Biochemist: The target is a Nitrospirota protein containing an RNA polymerase sigma-70 region 4 domain. Its sequence, possibly just one domain, is: MAEKWYDDLPDDAFLTETDKAYEKAVSTIRDGLNKGLDFDSACAAIEAKNEEMRRHIIDDMLKVLIAEEHFTKNVTLAELAEKLKVSADRLESAKAEMLEDVKNSSIKAFYKSLKPGNA

The starting design is a 92-residue minibinder: SLSPELEAAFQEAFDDYLRGRISEEDALEALRRLLEVGGDDQLDDAMSYVLKKLFQALASGSDDAEEIIAAAQRFLPSLVEVFQEVERERAQ

Co-folded model of the target and the binder:
């Protein structure tokens, strides 16, 4: 849902810099998780321009993991919480936020006029 | 119980909608029946199923995936509208 997250941010120049920081942070977290680190430990190594940006990247990474494991692979949030060593409440909150994000983003994407009715 | 059966019925209807076998309106009717019996949990379950199909299609990257993605994205505003409609009827 790339377009939703930057609808509340400044112009495209800021987005490009955010995209670079985001991609580097995601790579760092994935490397840590692949080595067996828990989620918070994997996140400790990321670099962000400020604390607000750090929190945003970490929160987005939880949403990415929910999409990849929970939605795509049918891993339950309880199983994912045990795997990442985070609380189930934290994952439930992130999922709830994803549902709101997707709802708002889907409304905007629809009005951006993808080709209607091909199916 | 009635709710698990209605959830399965919605999931089958949504799958058929994604395959182009039934209309959006028919899938939304299955959704309405589920939401009339349930509450916020049933909305979350229905949205989660739609997202599951959307994310699976995004991960596949095939040409078929593009059509599935578009259909799922189109369905989400209508899903929200049906839920709001059901909630208004309950508040009366």
């Amino acid at each position: 849902m790339a377009e939703k997250w930057y609808d509340d941010l400044p112009d495209d120049a800021f987005l490009t810099e955010t995209d670079k920081a985001y991609e580097k942070a995601v790579s760092t977290i994935r490397d840590g998780l692949n080595k067996g680190l828990d989620f918070d430990s994997a996140c400790a190594a990321i670099e962000a321009k400020n604390e607000e940006m750090r929190r945003h990247i970490i929160d987005d990474m939880l949403k990415v993991l929910i999409a990849e494991e929970h939605f795509t692979k049918n891993v339950t949030l309880a199983e994912l919480a045990e795997k990442l060593k985070v609380s189930a409440d934290r994952l439930e909150s992130a999922k709830a936020e994803m549902l709101e994000d997707v709802k708002n983003s889907s409304i905007k994407a629809f009005y951006k006029s993808l080709k209607p009715g091909n199916a | 119980s009635l709710s698990p059966e209605l959830e399965a019925a919605f999931q089958e209807a949504f799958d058929d909608y994604l395959r182009g076998r039934i209309s959006e309106e028919d899938a939304l009717e299955a959704l309405r029946r589920l939401l009339e019996v349930g509450g916020d949990d049933q909305l979350d379950d229905a949205m989660s199923y739609v997202l599951k199909k959307l994310f699976q299609a995004l991960a596949s990257g095939s040409d078929d995936a593009e059509e599935i993605i578009a259909a799922a994205q189109r369905f989400l505003p209508s899903l929200v509208e049906v839920f709001q409609e059901v909630e208004r009827e309950r508040a009366q």

Where does it sit?

Structural biologist: On a mostly helical surface that includes target F71, L99 and V102, which it meets mainly through its helix 3. The structures and binding effects are all model predictions, and experiments might show something different.

Biochemist: S48W in the binder: keep or toss, binding-wise?

Structural biologist: Toss; predicted binding worsens. S48, on helix 3, hydrogen-bonds to target K95, and the mutant has no reliable placement. Tryptophan may be too bulky for the serine's space.

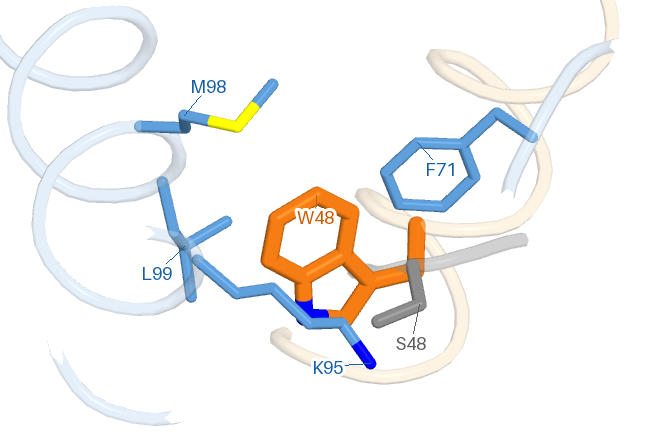
S48W near target F71, K95, M98 and L99, with the old side chain gray, the new one orange and target residues blue. Only one of the repeated predictions is pictured each time, with dashes for its possible hydrogen bonds; the text goes by what most predictions agree on, which may be fewer bonds.

Biochemist: I'm thinking about F55E+Q56E. Worth it?

Structural biologist: Probably not; binding is predicted to fall. On helix 3, F55 lies against target A67, F71 and M98, while Q56 touches target T72 and hydrogen-bonds to its backbone. With two glutamates, the docking becomes uncertain. Putting charge on a nonpolar patch is a plausible cause, though neither substitution is tested alone.

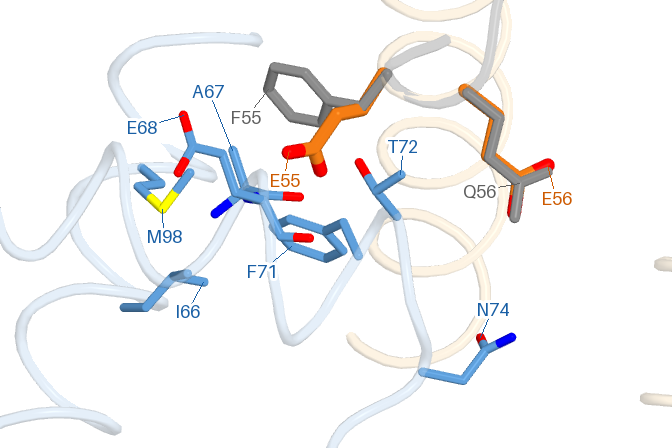
F55E+Q56E laid onto the earlier pose, near target A67, F71, T72 and M98.

Biochemist: What's R74Y+V80W likely to do to binding?

Structural biologist: Likely nothing, by prediction. Both are on helix 4, where position 74 has no lasting target contact either way. V80 grazes target K103, whereas tryptophan rests on target K103 and I107, and the binder shifts. The added contact brings no net benefit, so the starting design stays.

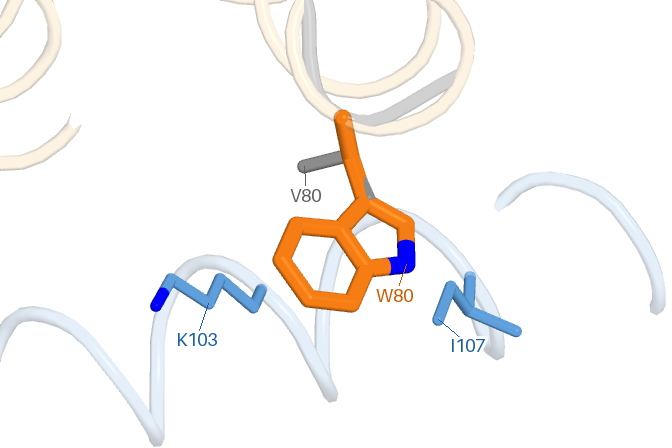
V80W near target K103 and I107, with the old binder laid onto the new pose.

Biochemist: K52M+Q73I: keep or toss?

Structural biologist: Toss; modelled binding worsens sharply. K52, on helix 3, leans on target F71 and hydrogen-bonds to target N74, while Q73, on helix 4, has no consistent partner. The mutant cannot be placed with confidence. Methionine lacks lysine's amino group, which may matter, but Q73I could contribute too.

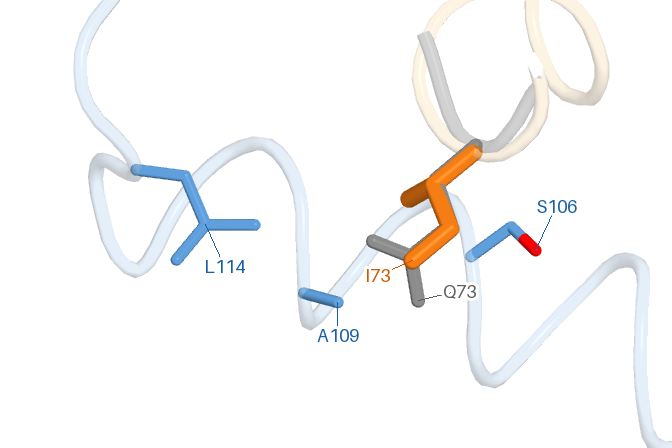
Q73I laid onto the earlier pose, near target S106, A109 and L114.

Biochemist: Is Q84L worth making?

Structural biologist: Probably, yes. A gain in binding is predicted, making this the best design so far. Neither side chain holds a steady target contact from this helix 4 position. The binder shifts, however, bringing its P77 against target A109 and its V80 against target S106, so the benefit may be indirect.

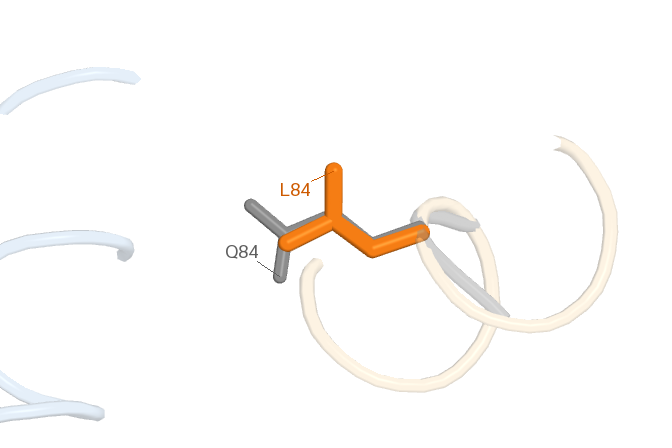
Q84L with the old binder laid onto the new pose and no target residue close enough to draw.

Biochemist: With Q84L carried forward, what's S48D likely to do?

Structural biologist: Likely diminish binding, the prediction says. Serine now only brushes target F71, K95 and L99. Aspartate contacts that phenylalanine and forms a salt bridge with the lysine, which may not repay the cost of partly burying a charge. Taken with S48W, this suggests a position suited to something small and neutral.

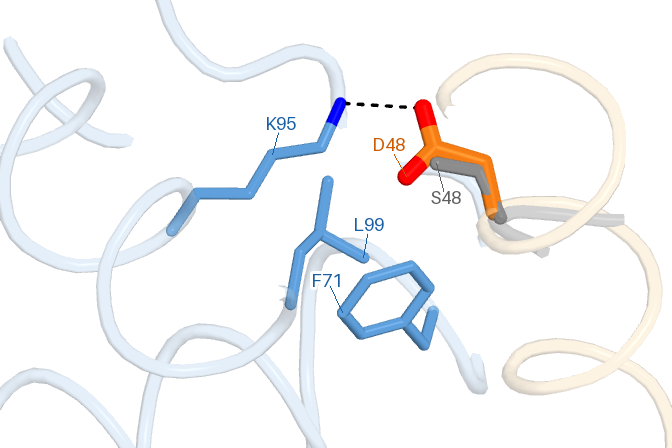
S48D beside target F71, K95 and L99.

Biochemist: Keep or toss K52W?

Structural biologist: Toss; predicted binding is far worse. Lysine's contact with target F71 and hydrogen bond to target N74 give way to a complex with no dependable arrangement. Both mutants lacking K52 fare badly, so its slender chain and charged tip probably suit this mixed aromatic and polar spot.

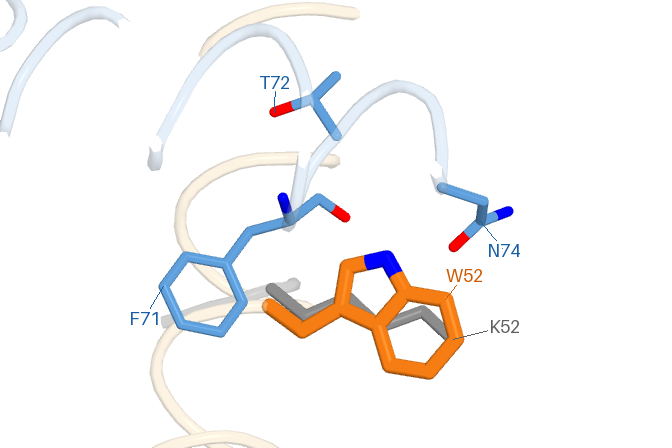
K52W beside target F71, T72 and N74.

Biochemist: How about M47L? Worth it?

Structural biologist: Probably, yes; binding is expected to improve, and it joins Q84L. On helix 3, methionine touches target V102 and K103, and leucine adds target L99. Its branched shape may fit better, even though binder Q56 loses its hydrogen bond to target T72 and binder P77 leaves target A109.

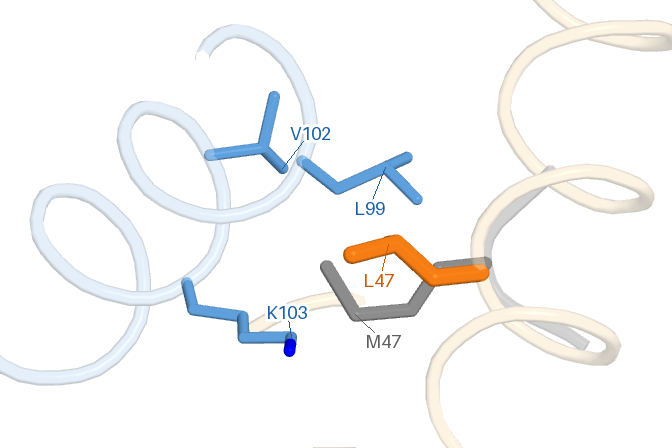
M47L beside target L99, V102 and K103.

Biochemist: What's V37A likely to do?

Structural biologist: Likely enhance binding, as modelled, so it is kept too. Neither valine nor alanine engages the target from this helix 2 position. Elsewhere, binder P77 regains target A109, while binder L47 loses target L99 and V102. Those contacts don't explain the gain.

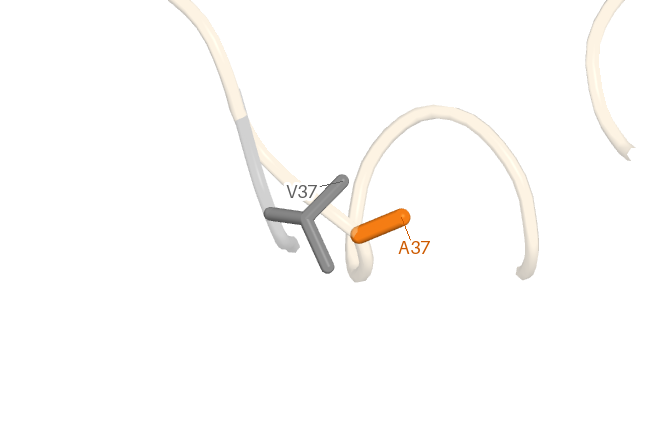
V37A, with no target residue near enough to show.

Biochemist: D26E: keep or toss?

Structural biologist: Either. Predicted binding is about the same. This helix 2 residue keeps its charge and has no stable target contact before or after. The best design so far retains D26.

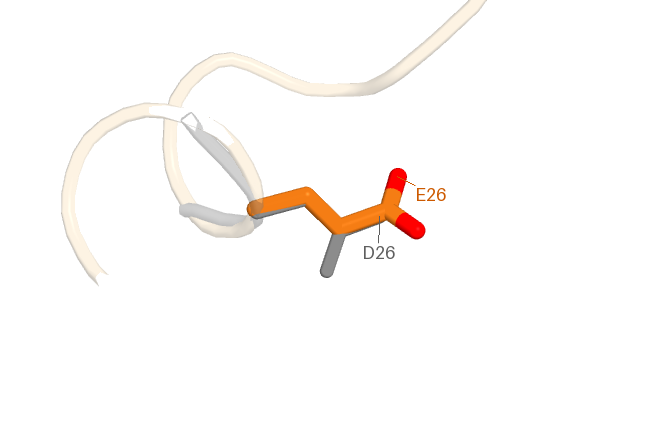
D26E, with no target residue within drawing range.

Biochemist: Would L47D+L84Q be worth it?

Structural biologist: Probably not; a steep fall in binding is predicted. L47 rests against target K103 and L84 skims target Y111, but the mutant's position is unresolved. It undoes the helpful Q84L and puts a charge near nonpolar target residues, and either could hurt.

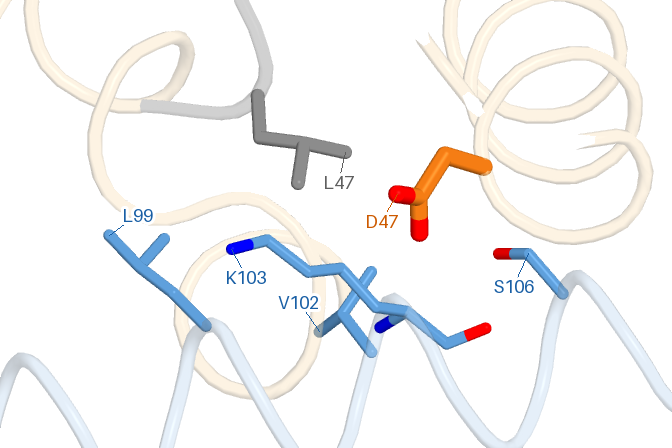
L47D laid onto the earlier pose, near target L99, V102, K103 and S106.

Biochemist: What should I expect from L47M?

Structural biologist: Weaker computed binding. Methionine reaches target L99, V102 and K103, where leucine now meets only the lysine, but a salt bridge between binder D44 and target K103 disappears. Leucine is favored in both directions of this swap, so touching more residues need not mean a better fit.

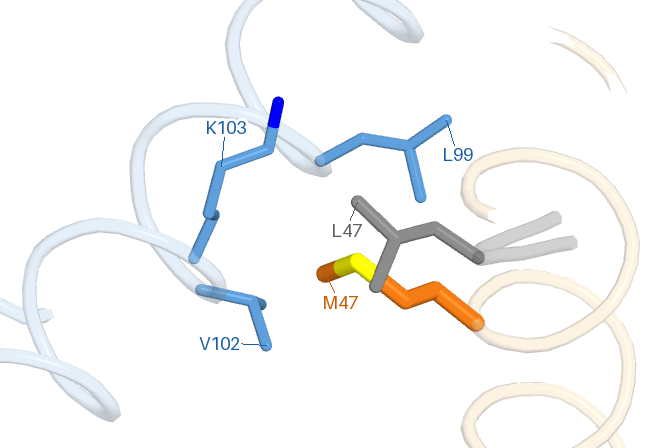
L47M beside target L99, V102 and K103.

Biochemist: L51F+L76Y: keep or toss?

Structural biologist: Toss; binding is predicted to be much poorer. L51, on helix 3, sits against target F71 and V102, and phenylalanine adds target L99. Position 76, on helix 4, touches target V102 either way, but binder P77 loses target A109 and F110. One or both larger rings may push helix 4 out of place.

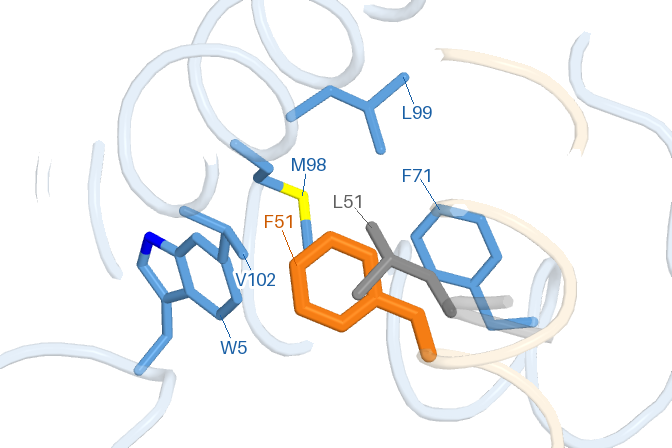
L51F among target W5, F71, M98, L99 and V102.

Biochemist: I'm considering L47E. Worth it?

Structural biologist: Probably not; modelled binding drops heavily. Leucine lies along target K103, while the glutamate mutant finds no convincing docking. An acid might seem a good partner for that lysine, but with target L99 and V102 nearby, the position appears to need a nonpolar side chain.

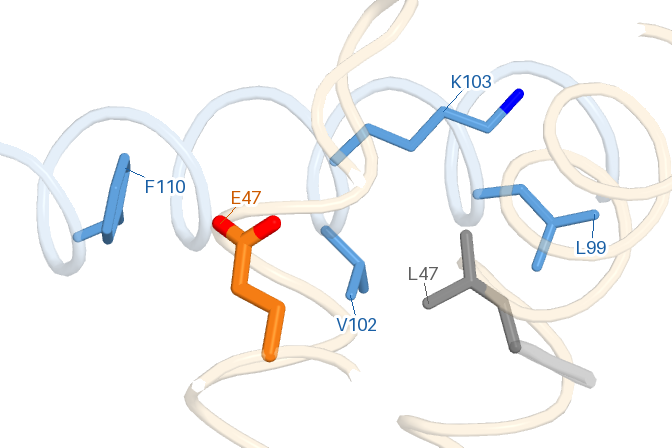
L47E laid onto the earlier pose, near target L99, V102, K103 and F110.

Biochemist: What's L51V likely to do?

Structural biologist: Likely diminish binding greatly, by prediction. Valine still meets target F71 and V102, and binder S48 gains target L99. But binder L43 loses target K103, and binder D44 loses both target L99 and its salt bridge. The shorter side chain may keep its partners only by reseating helix 3, and valine is also a poorer helix former.

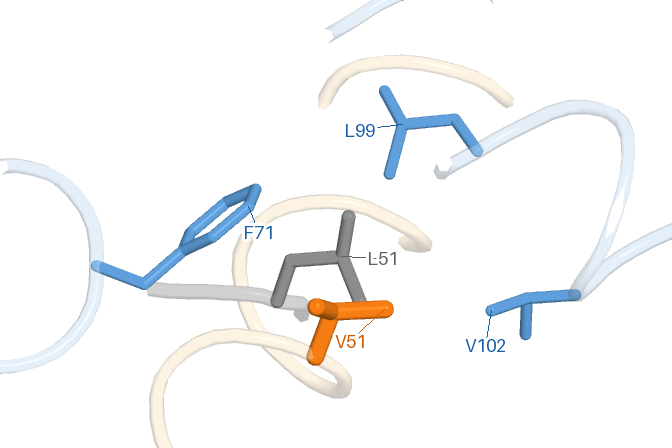
L51V beside target F71, L99 and V102.

Biochemist: Keep or toss D44E+E81K?

Structural biologist: Toss; expected binding declines. On helix 3, position 44 keeps target L99 but loses the salt bridge to target K103. On helix 4, position 81 touches target F110 with either charge. The longer acid or the charge reversal could be responsible.

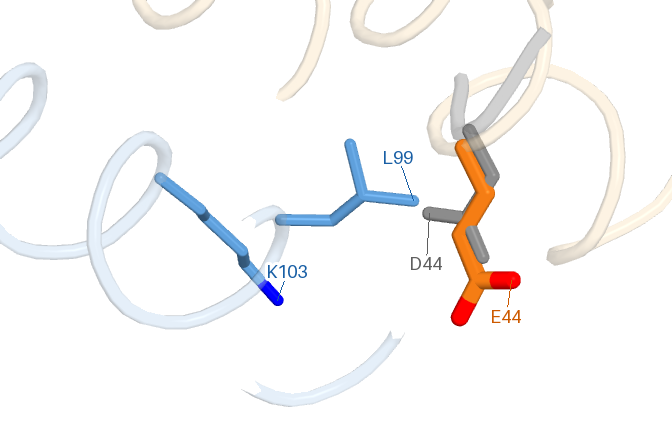
D44E beside target L99 and K103.

Biochemist: Is A59L worth a try?

Structural biologist: Probably not; binding is predicted to weaken. Alanine, on helix 3, just reaches target T72, whereas leucine presses against target E68 and T72. Covering those polar side chains with a greasy one may cost more than the packing returns.

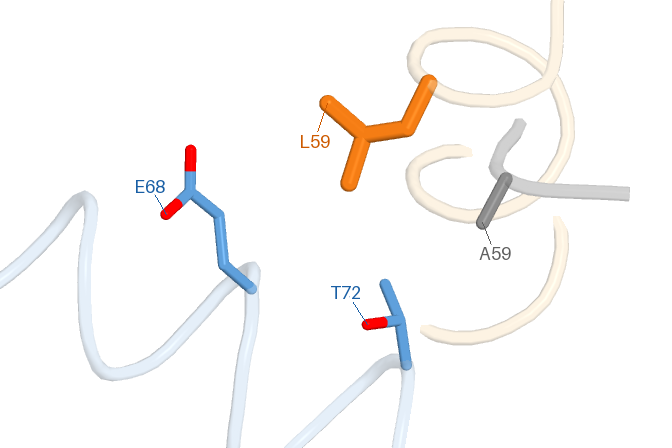
A59L beside target E68 and T72.

Biochemist: What's L58R+V80A likely to do?

Structural biologist: Likely enhance binding, according to the model, and both are carried forward. L58, on helix 3, has no regular target partner, but arginine hydrogen-bonds to the backbone of target K4 and forms a salt bridge with target D8, both loop residues. A80 keeps valine's contacts with target S106 and I107. Binder F83 gains target K103 and binder L84 gains target I107 and Y111, although binder D44 loses its salt bridge. Arginine may secure the loop while alanine lets helix 4 settle closer, but their effects can't be separated.

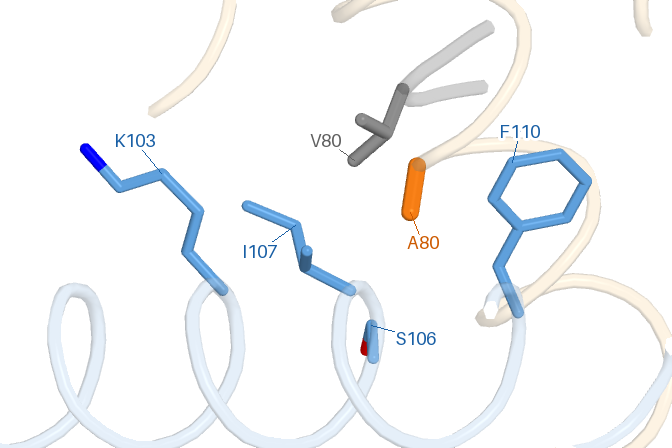
V80A beside target K103, S106, I107 and F110.

Biochemist: F83E: keep or toss?

Structural biologist: Either. Computed binding is essentially unchanged, so F83 stays. On helix 4, glutamate gives up phenylalanine's contact with target K103, and binder L84 loses target I107, while binder D44 recovers its salt bridge to that lysine. These changes may offset one another.

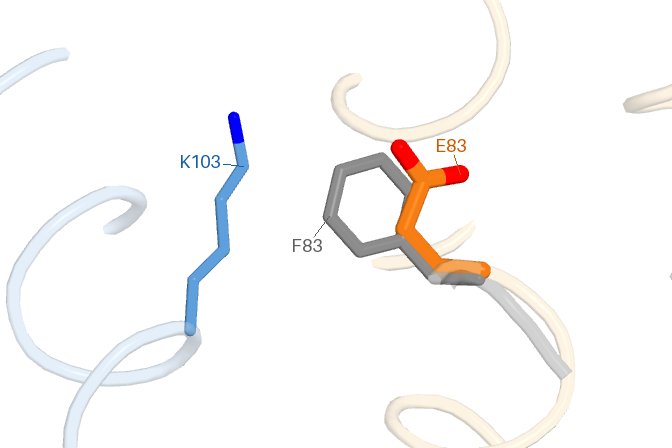
F83E beside target K103.

Biochemist: Which design is best overall?

Structural biologist: The one with V37A+M47L+L58R+V80A+Q84L. It is predicted to bind far better than the starting design, with a confidently modelled interface. Its sequence is: SLSPELEAAFQEAFDDYLRGRISEEDALEALRRLLEAGGDDQLDDALSYVLKKLFQARASGSDDAEEIIAAAQRFLPSLAEVFLEVERERAQ

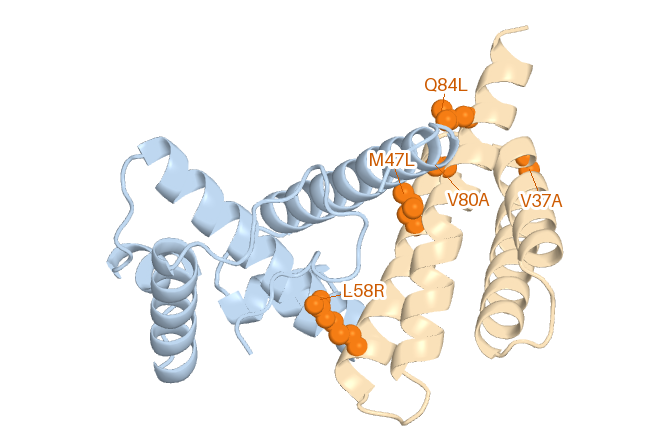
The whole final complex, with the target pale blue, the binder pale orange and side chains that differ from the start as orange spheres.

Biochemist: So what does this target want from a binder?

Structural biologist: The predictions favor a well-fitted nonpolar center on binder helix 3: leucine at 47 against target K103, leucine at 51 against target L9, F71 and V102, and phenylalanine at 55 against target W5, A67 and F71. Around it they favor polar links, from binder K52 to target N74, binder Q56 to target T72, and binder R58 to target K4 and D8.

On helix 4, the favored design sets P77 against target A109 and F110, a small A80 against target S106 and I107, and L84 against target I107, F110 and Y111. Away from the interface, alanine is preferred to valine at binder position 37.

In the binder, the predictions argue against acids at 47, tryptophan or aspartate at 48, valine at 51, leucine at 59 and replacing K52. Acids at 55 and 56, aromatics at 51 and 76, and D44E+E81K are also disfavored, though only tested as pairs. Fit and chemistry appear to count for more than added contacts.